Substitutions in a nanobody against Acb1

The target is the anti-CBASS protein Acb1 from Rhodovulum.

Target sequence: MDHTAGRCPFAAQRETHSGVHPLHLRRSILNREILRPVLRQLGLGTMPDDPHVTLAHSLAPVDWGLKVFAPDPHRIAITPQRPRFERGAAGGVDLVFGAPELEARWQALRDAGAVWDLPPFVPRVAFGPAPAELPSICFFAGPVLFGPEWRATPGCVGADAPHHPAKA

Starting nanobody, numbered sequentially along the chain: EVQLVESGGGVVQPGRSLRLSCAASGFTFSESRMHWVRQAPGKGLEWIGWISPDGDTKYNPSLKSLVTISRDDSTNTLYLQMNSLRAEDTAIYYCARVSTDYFGEPRLYWGKGTLVTVSS

All structures here are computed, so every effect on binding is a prediction rather than a measurement.

Arg107, in the binder's CDR3 loop, rests against the target's Gly155 and Val157. Is binding lost with R107F? Yes, predicted binding declines, and the starting design remains the incumbent, the best so far. Phenylalanine keeps both contacts, while elsewhere the binder gains some and its Phe103 leaves the target's Pro129. The position may prefer a charged side chain to a hydrophobic one.

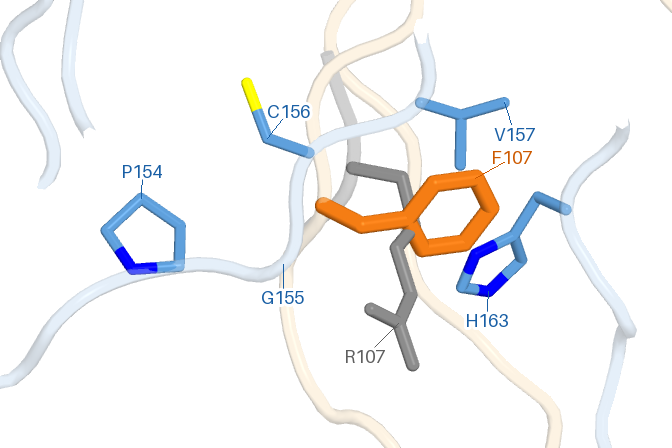
R107F, with the old side chain in gray, the new one in orange, and target residues including Gly155 and Val157 in blue. The close-ups each come from a single predicted structure, whose polar contacts are dashed; only those that persist from model to model count as bonds in the text.

Asp101 in CDR3 only grazes the target's Ala90. Would D101I be a gain or a loss for binding? A large predicted loss. The mutant has no reliable placement on the target, and so faint an original contact does not explain why.

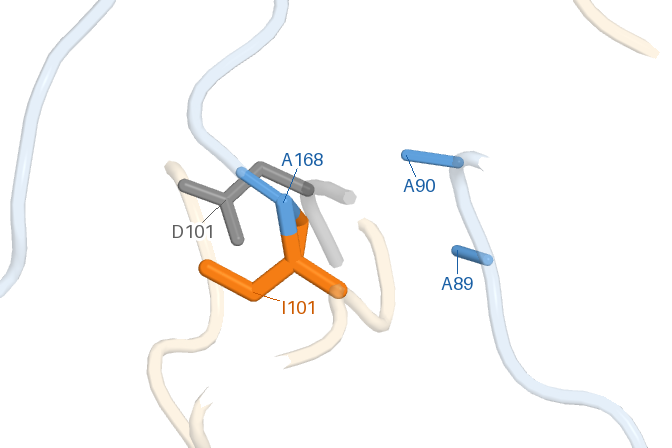
D101I near the target's Ala89 and Ala90.

Glu31 in CDR1 makes no lasting contact with the target. Is binding diminished in the E31S mutant? No, modelled binding is about the same, and the incumbent stays. Serine makes no lasting contact either, which probably explains the indifference.

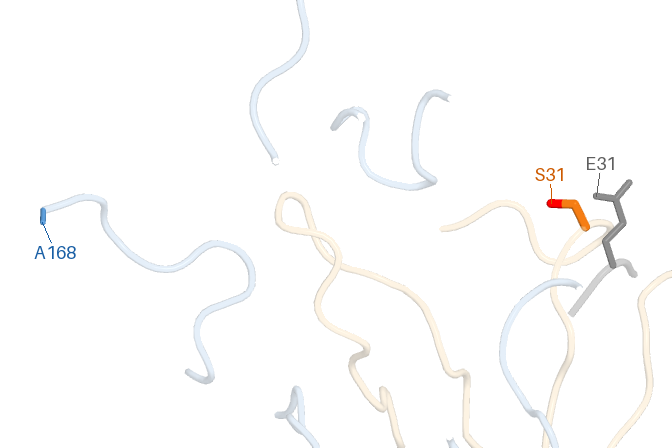
E31S with the target's Ala168.

Pro53 in CDR2 also lacks a steady partner. Does the P53Y mutant bind more tightly or more loosely than the incumbent? More tightly, by prediction, so P53Y is carried forward. Tyrosine reaches the target's Pro120, and aromatic rings often sit well against proline. Two hydrogen bonds also appear and may help, from the binder's Arg33 to the target's Leu118 backbone and from the binder's His35 to the target's Asp117.

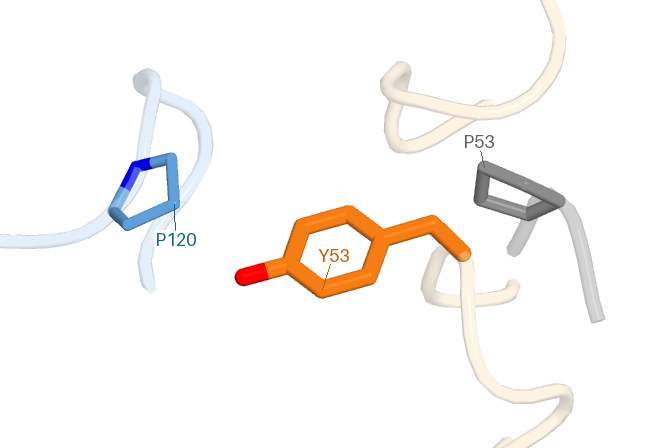
P53Y beside the target's Pro120.

Tyr102 in CDR3 lies across the target's Gly91, Gly92, Gly128 and Pro129. What would Y102H do to target engagement? Weaker engagement is expected. Histidine touches only the target's Ala90, and the binder's Arg33 loses its new hydrogen bond, although the framework adds contacts. Glycines leave backbone exposed, and the larger tyrosine probably covers that surface better.

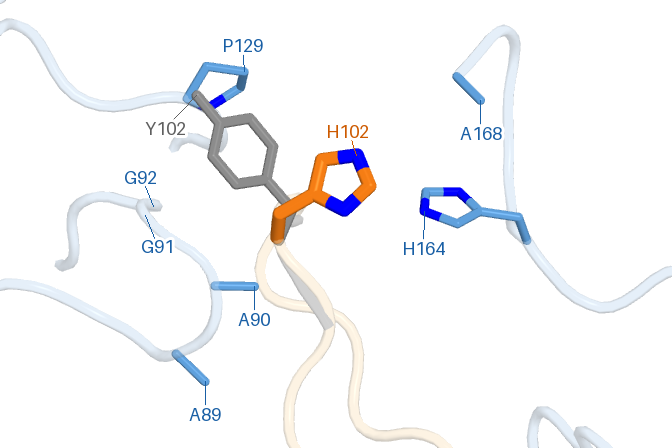
Y102H among the target's Ala90, Gly91, Gly92 and Pro129.

The incumbent's Asp101 still just brushes the target's Ala90. Is binding lost with D101L? Yes, predicted binding falls sharply. As with isoleucine, no dependable bound arrangement emerges. Two hydrophobic replacements faring alike suggest that aspartate supports the shape of CDR3 or its exposure to water.

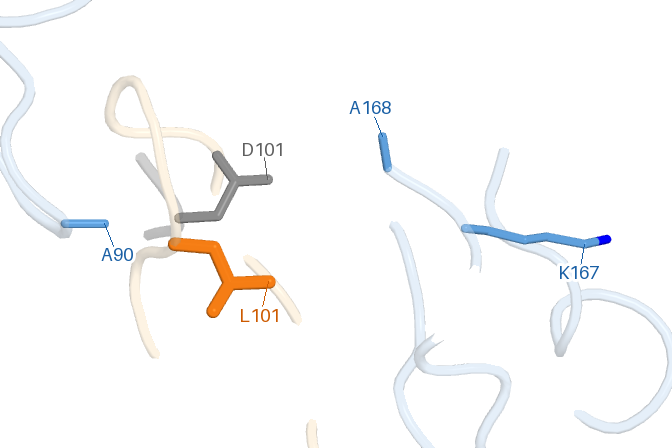
D101L near the target's Ala90, Lys167 and Ala168.

Thr100 in CDR3 makes glancing contact with the target's Ala89, Ala90 and Leu118. Would T100R be a gain or a loss? A computed gain, and T100R joins P53Y in the incumbent. Arginine lies against the target's Leu118 and Arg124. This brings two positive charges close together, but the packing of the longer side chain apparently outweighs any repulsion.

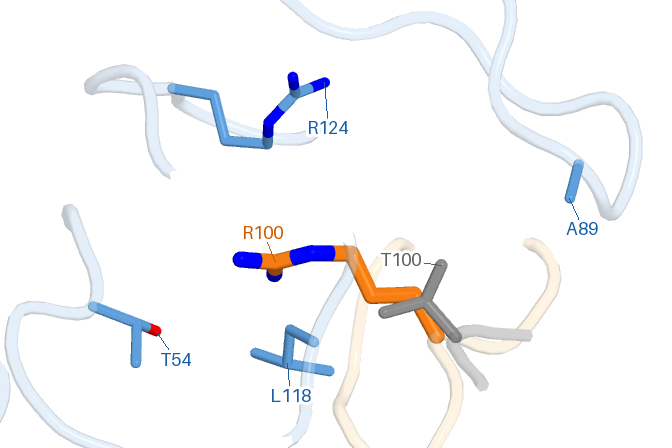
T100R with the target's Ala89, Leu118 and Arg124.

His35 in CDR1 touches the target's Leu59 and hydrogen-bonds to its Asp117. Is binding diminished in the H35W mutant? Yes, greatly diminished in the prediction. Tryptophan touches both residues but lacks the hydrogen bond. The binder's Arg33 also loses hold of the target's Asp117 and Leu118, and the binder's Arg100 leaves that same leucine. The bulkier ring probably disrupts a closely fitted patch.

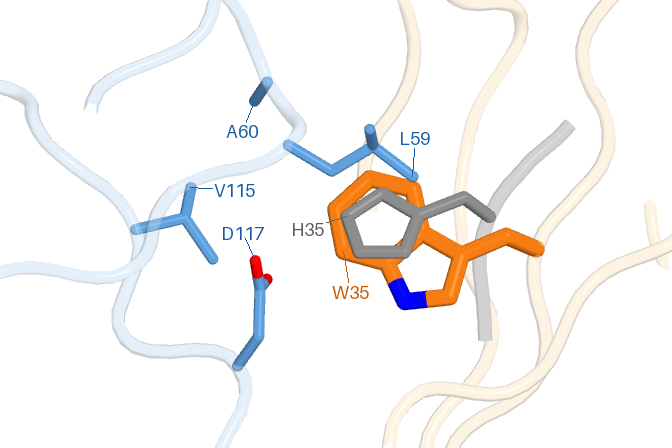
H35W beside the target's Leu59 and Asp117.

Glu105 in CDR3 forms a salt bridge with the target's Arg26. Does the E105D mutant bind more tightly or more loosely than the incumbent? More loosely, as modelled. The bridge survives, but the binder's Tyr102 and Phe103 lose the target's Gly92 and Pro129, respectively. Aspartate is one carbon shorter and may tug the loop out of place to reach its partner.

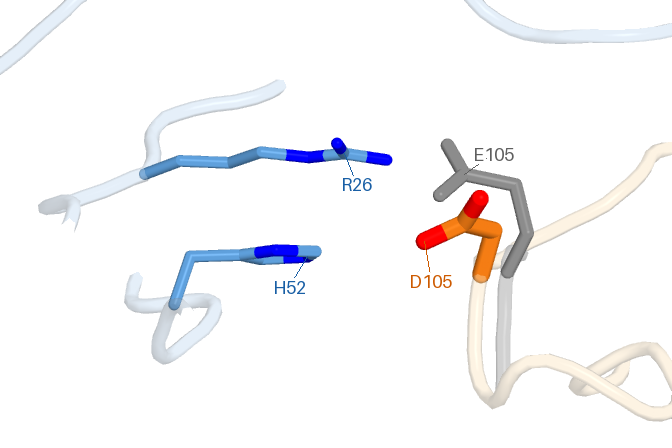
E105D with the target's Arg26 and His52.

Val98 in CDR3 nestles against the target's His57 and Asp117. What follows for engagement from V98T? It is predicted to weaken. Threonine keeps both contacts and adds the target's Leu118. Since it has nearly the shape of valine, the likely cost is a hydroxyl shielded from water where a methyl used to be.

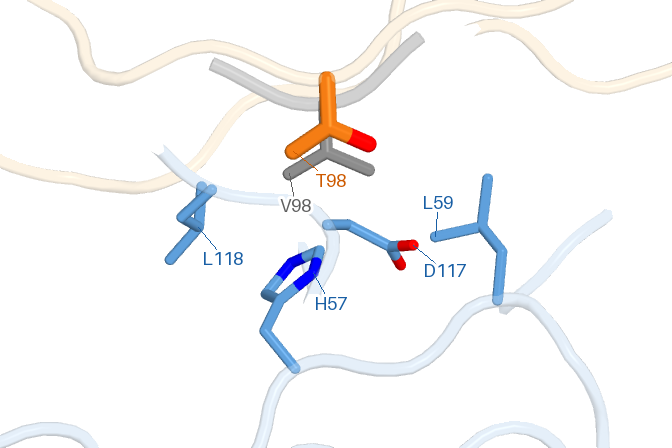
V98T among the target's His57, Asp117 and Leu118.

The binder thus retains Val98 against the target's His57 and Asp117. Would V98N be a gain or a loss? A large computed loss. Asparagine hydrogen-bonds to the target's His24, His57 and Asp117, but the binder shifts, and its Arg33 trades a hydrogen bond to the target's Leu118 backbone for a salt bridge with Asp117. As with threonine, polarity seems costly here, and the new bonds may not repay the loss of surrounding water.

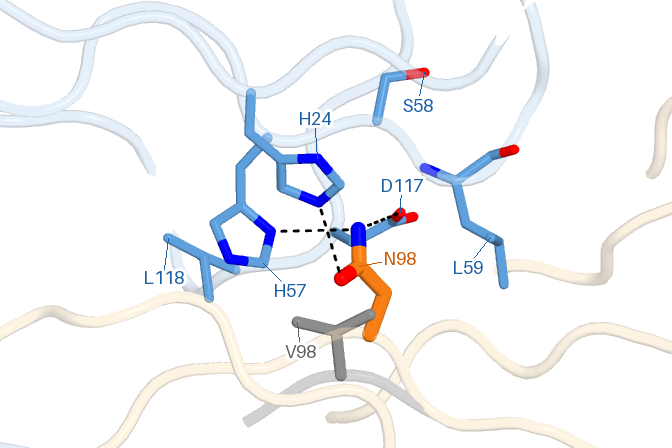
V98N among the target's His24, His57, Leu59 and Asp117.

Arg107 in CDR3 continues to lean on the target's Gly155 and Val157. Is binding diminished in the R107L mutant? Yes, predicted binding is diminished. Leucine keeps both contacts, while the binder's Phe103 loses the target's Pro129. This echoes R107F and supports the inference that a hydrophobic side chain is a poor match here.

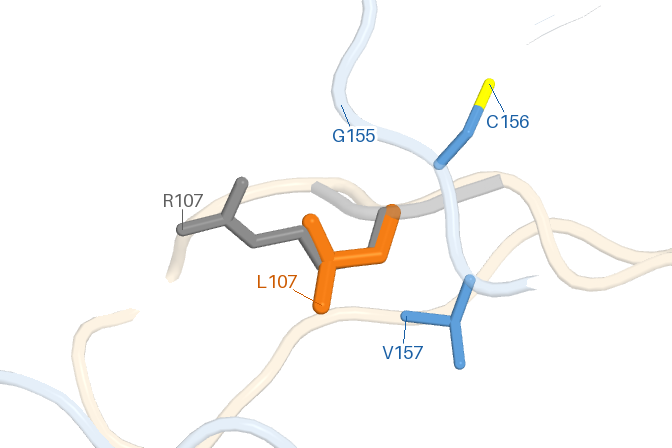
R107L beside the target's Gly155, Cys156 and Val157.

Arg33 in CDR1 hydrogen-bonds to the target's backbone at Trp116 and Leu118 and touches its Asp117. Does the R33P mutant bind more tightly or more loosely than the incumbent? Tighter binding is predicted, and R33P is kept alongside P53Y and T100R. Proline fits against the target's Asp117 and Leu118, and the binder resettles. Its Trp50 now hydrogen-bonds to the target's Trp116 backbone, and its Asp56 forms a salt bridge with the target's Arg110. CDR3 gives up some contacts, including the backbone hydrogen bond from its Leu108 to the target's Val157. The compact proline may allow a closer approach by CDR2 that more than compensates.

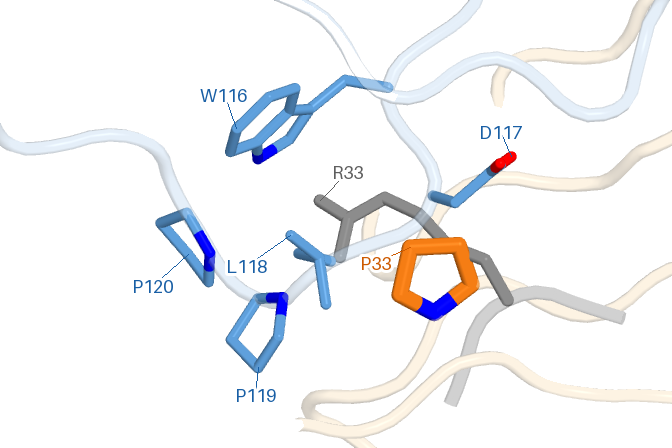
R33P along the target's Trp116, Asp117 and Leu118.

Pro106 in CDR3 now sits against the target's His24 and His57. What is the consequence of P106I for engagement? Little change is expected, and the incumbent stays. Isoleucine keeps those contacts, reaches the target's Leu118 and makes a backbone hydrogen bond with its Gly155. However, the binder moves and its Asp56 loses the salt bridge, so gains and losses plausibly cancel.

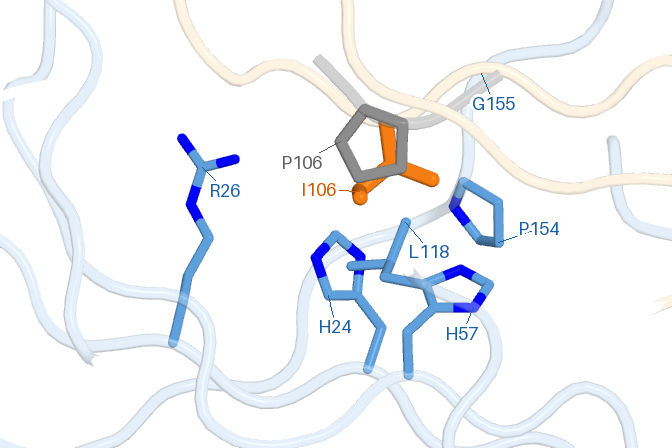
P106I with the target's His24, His57, Leu118 and Gly155.

Tyr109 in CDR3 has no persistent target contact in the incumbent. Is binding lost with Y109G? No, predicted binding is preserved, though the substitution is not adopted. Glycine has no steady partner either, and other CDR3 contacts rearrange, some gained and some lost. The ring appears dispensable in this setting.

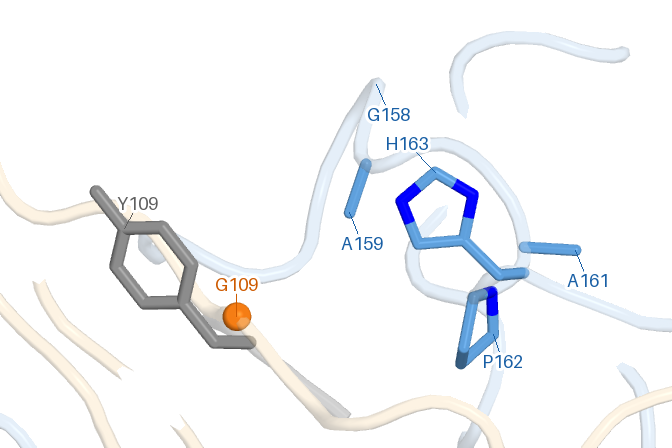
Y109G near the target's Gly158, Ala159 and Pro162.

The binder's Arg107 now touches the target's Val157 and Gly158 and hydrogen-bonds to that valine's backbone. Would R107K be a gain or a loss? Neither, by prediction, so arginine stays. Lysine touches the target's Gly155 and Val157, and the binder shifts, restoring the backbone hydrogen bond made by its Leu108. Positive charge may be what phenylalanine and leucine lacked, although they were tried in earlier incumbents.

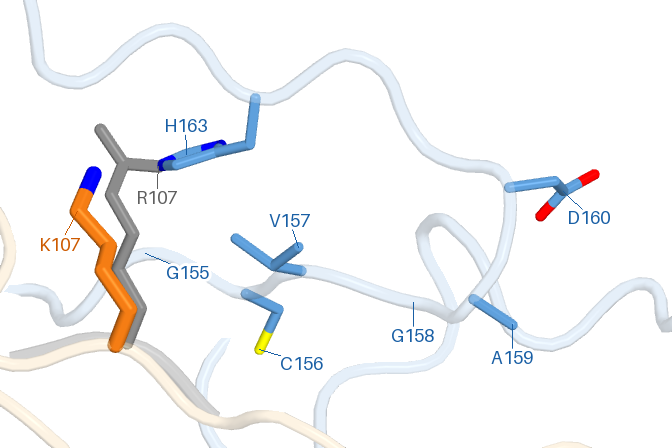
R107K beside the target's Gly155, Val157 and Gly158.

The best design overall carries R33P, P53Y and T100R. It is predicted to bind far better than the start, and its interface is modelled with confidence.

Final sequence: EVQLVESGGGVVQPGRSLRLSCAASGFTFSESPMHWVRQAPGKGLEWIGWISYDGDTKYNPSLKSLVTISRDDSTNTLYLQMNSLRAEDTAIYYCARVSRDYFGEPRLYWGKGTLVTVSS

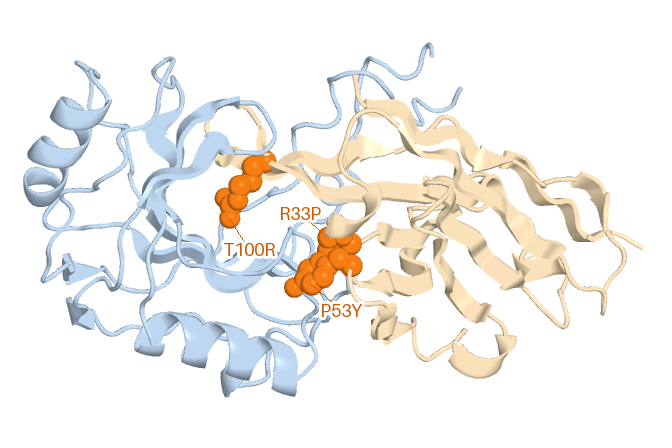
The whole final complex, with the target in pale blue, the binder in pale orange and the side chains that differ from the start as orange spheres.

Against Acb1, the predictions favor a binder that fits closely along the target's stretch from Val115 to Pro120. On the binder, that means a compact proline at 33, a hydrogen-bonding histidine at 35, an aromatic ring at 53, a small nonpolar valine at 98 and a long arginine at 100. The binder's Trp50 and Asp56 add polar contacts, though neither was varied. Elsewhere in CDR3, the predictions favor tyrosine at 102 over the target's glycine-rich patch, glutamate at 105 to reach the target's Arg26, and arginine or lysine at 107.

Binder positions 31, 106 and 109 each tolerate the one substitution tried. The predictions argue against tryptophan's bulk at 35, polar side chains at 98, smaller replacements at 102 and 105, and hydrophobic residues at 107 or in place of Asp101, even though that aspartate hardly meets the target.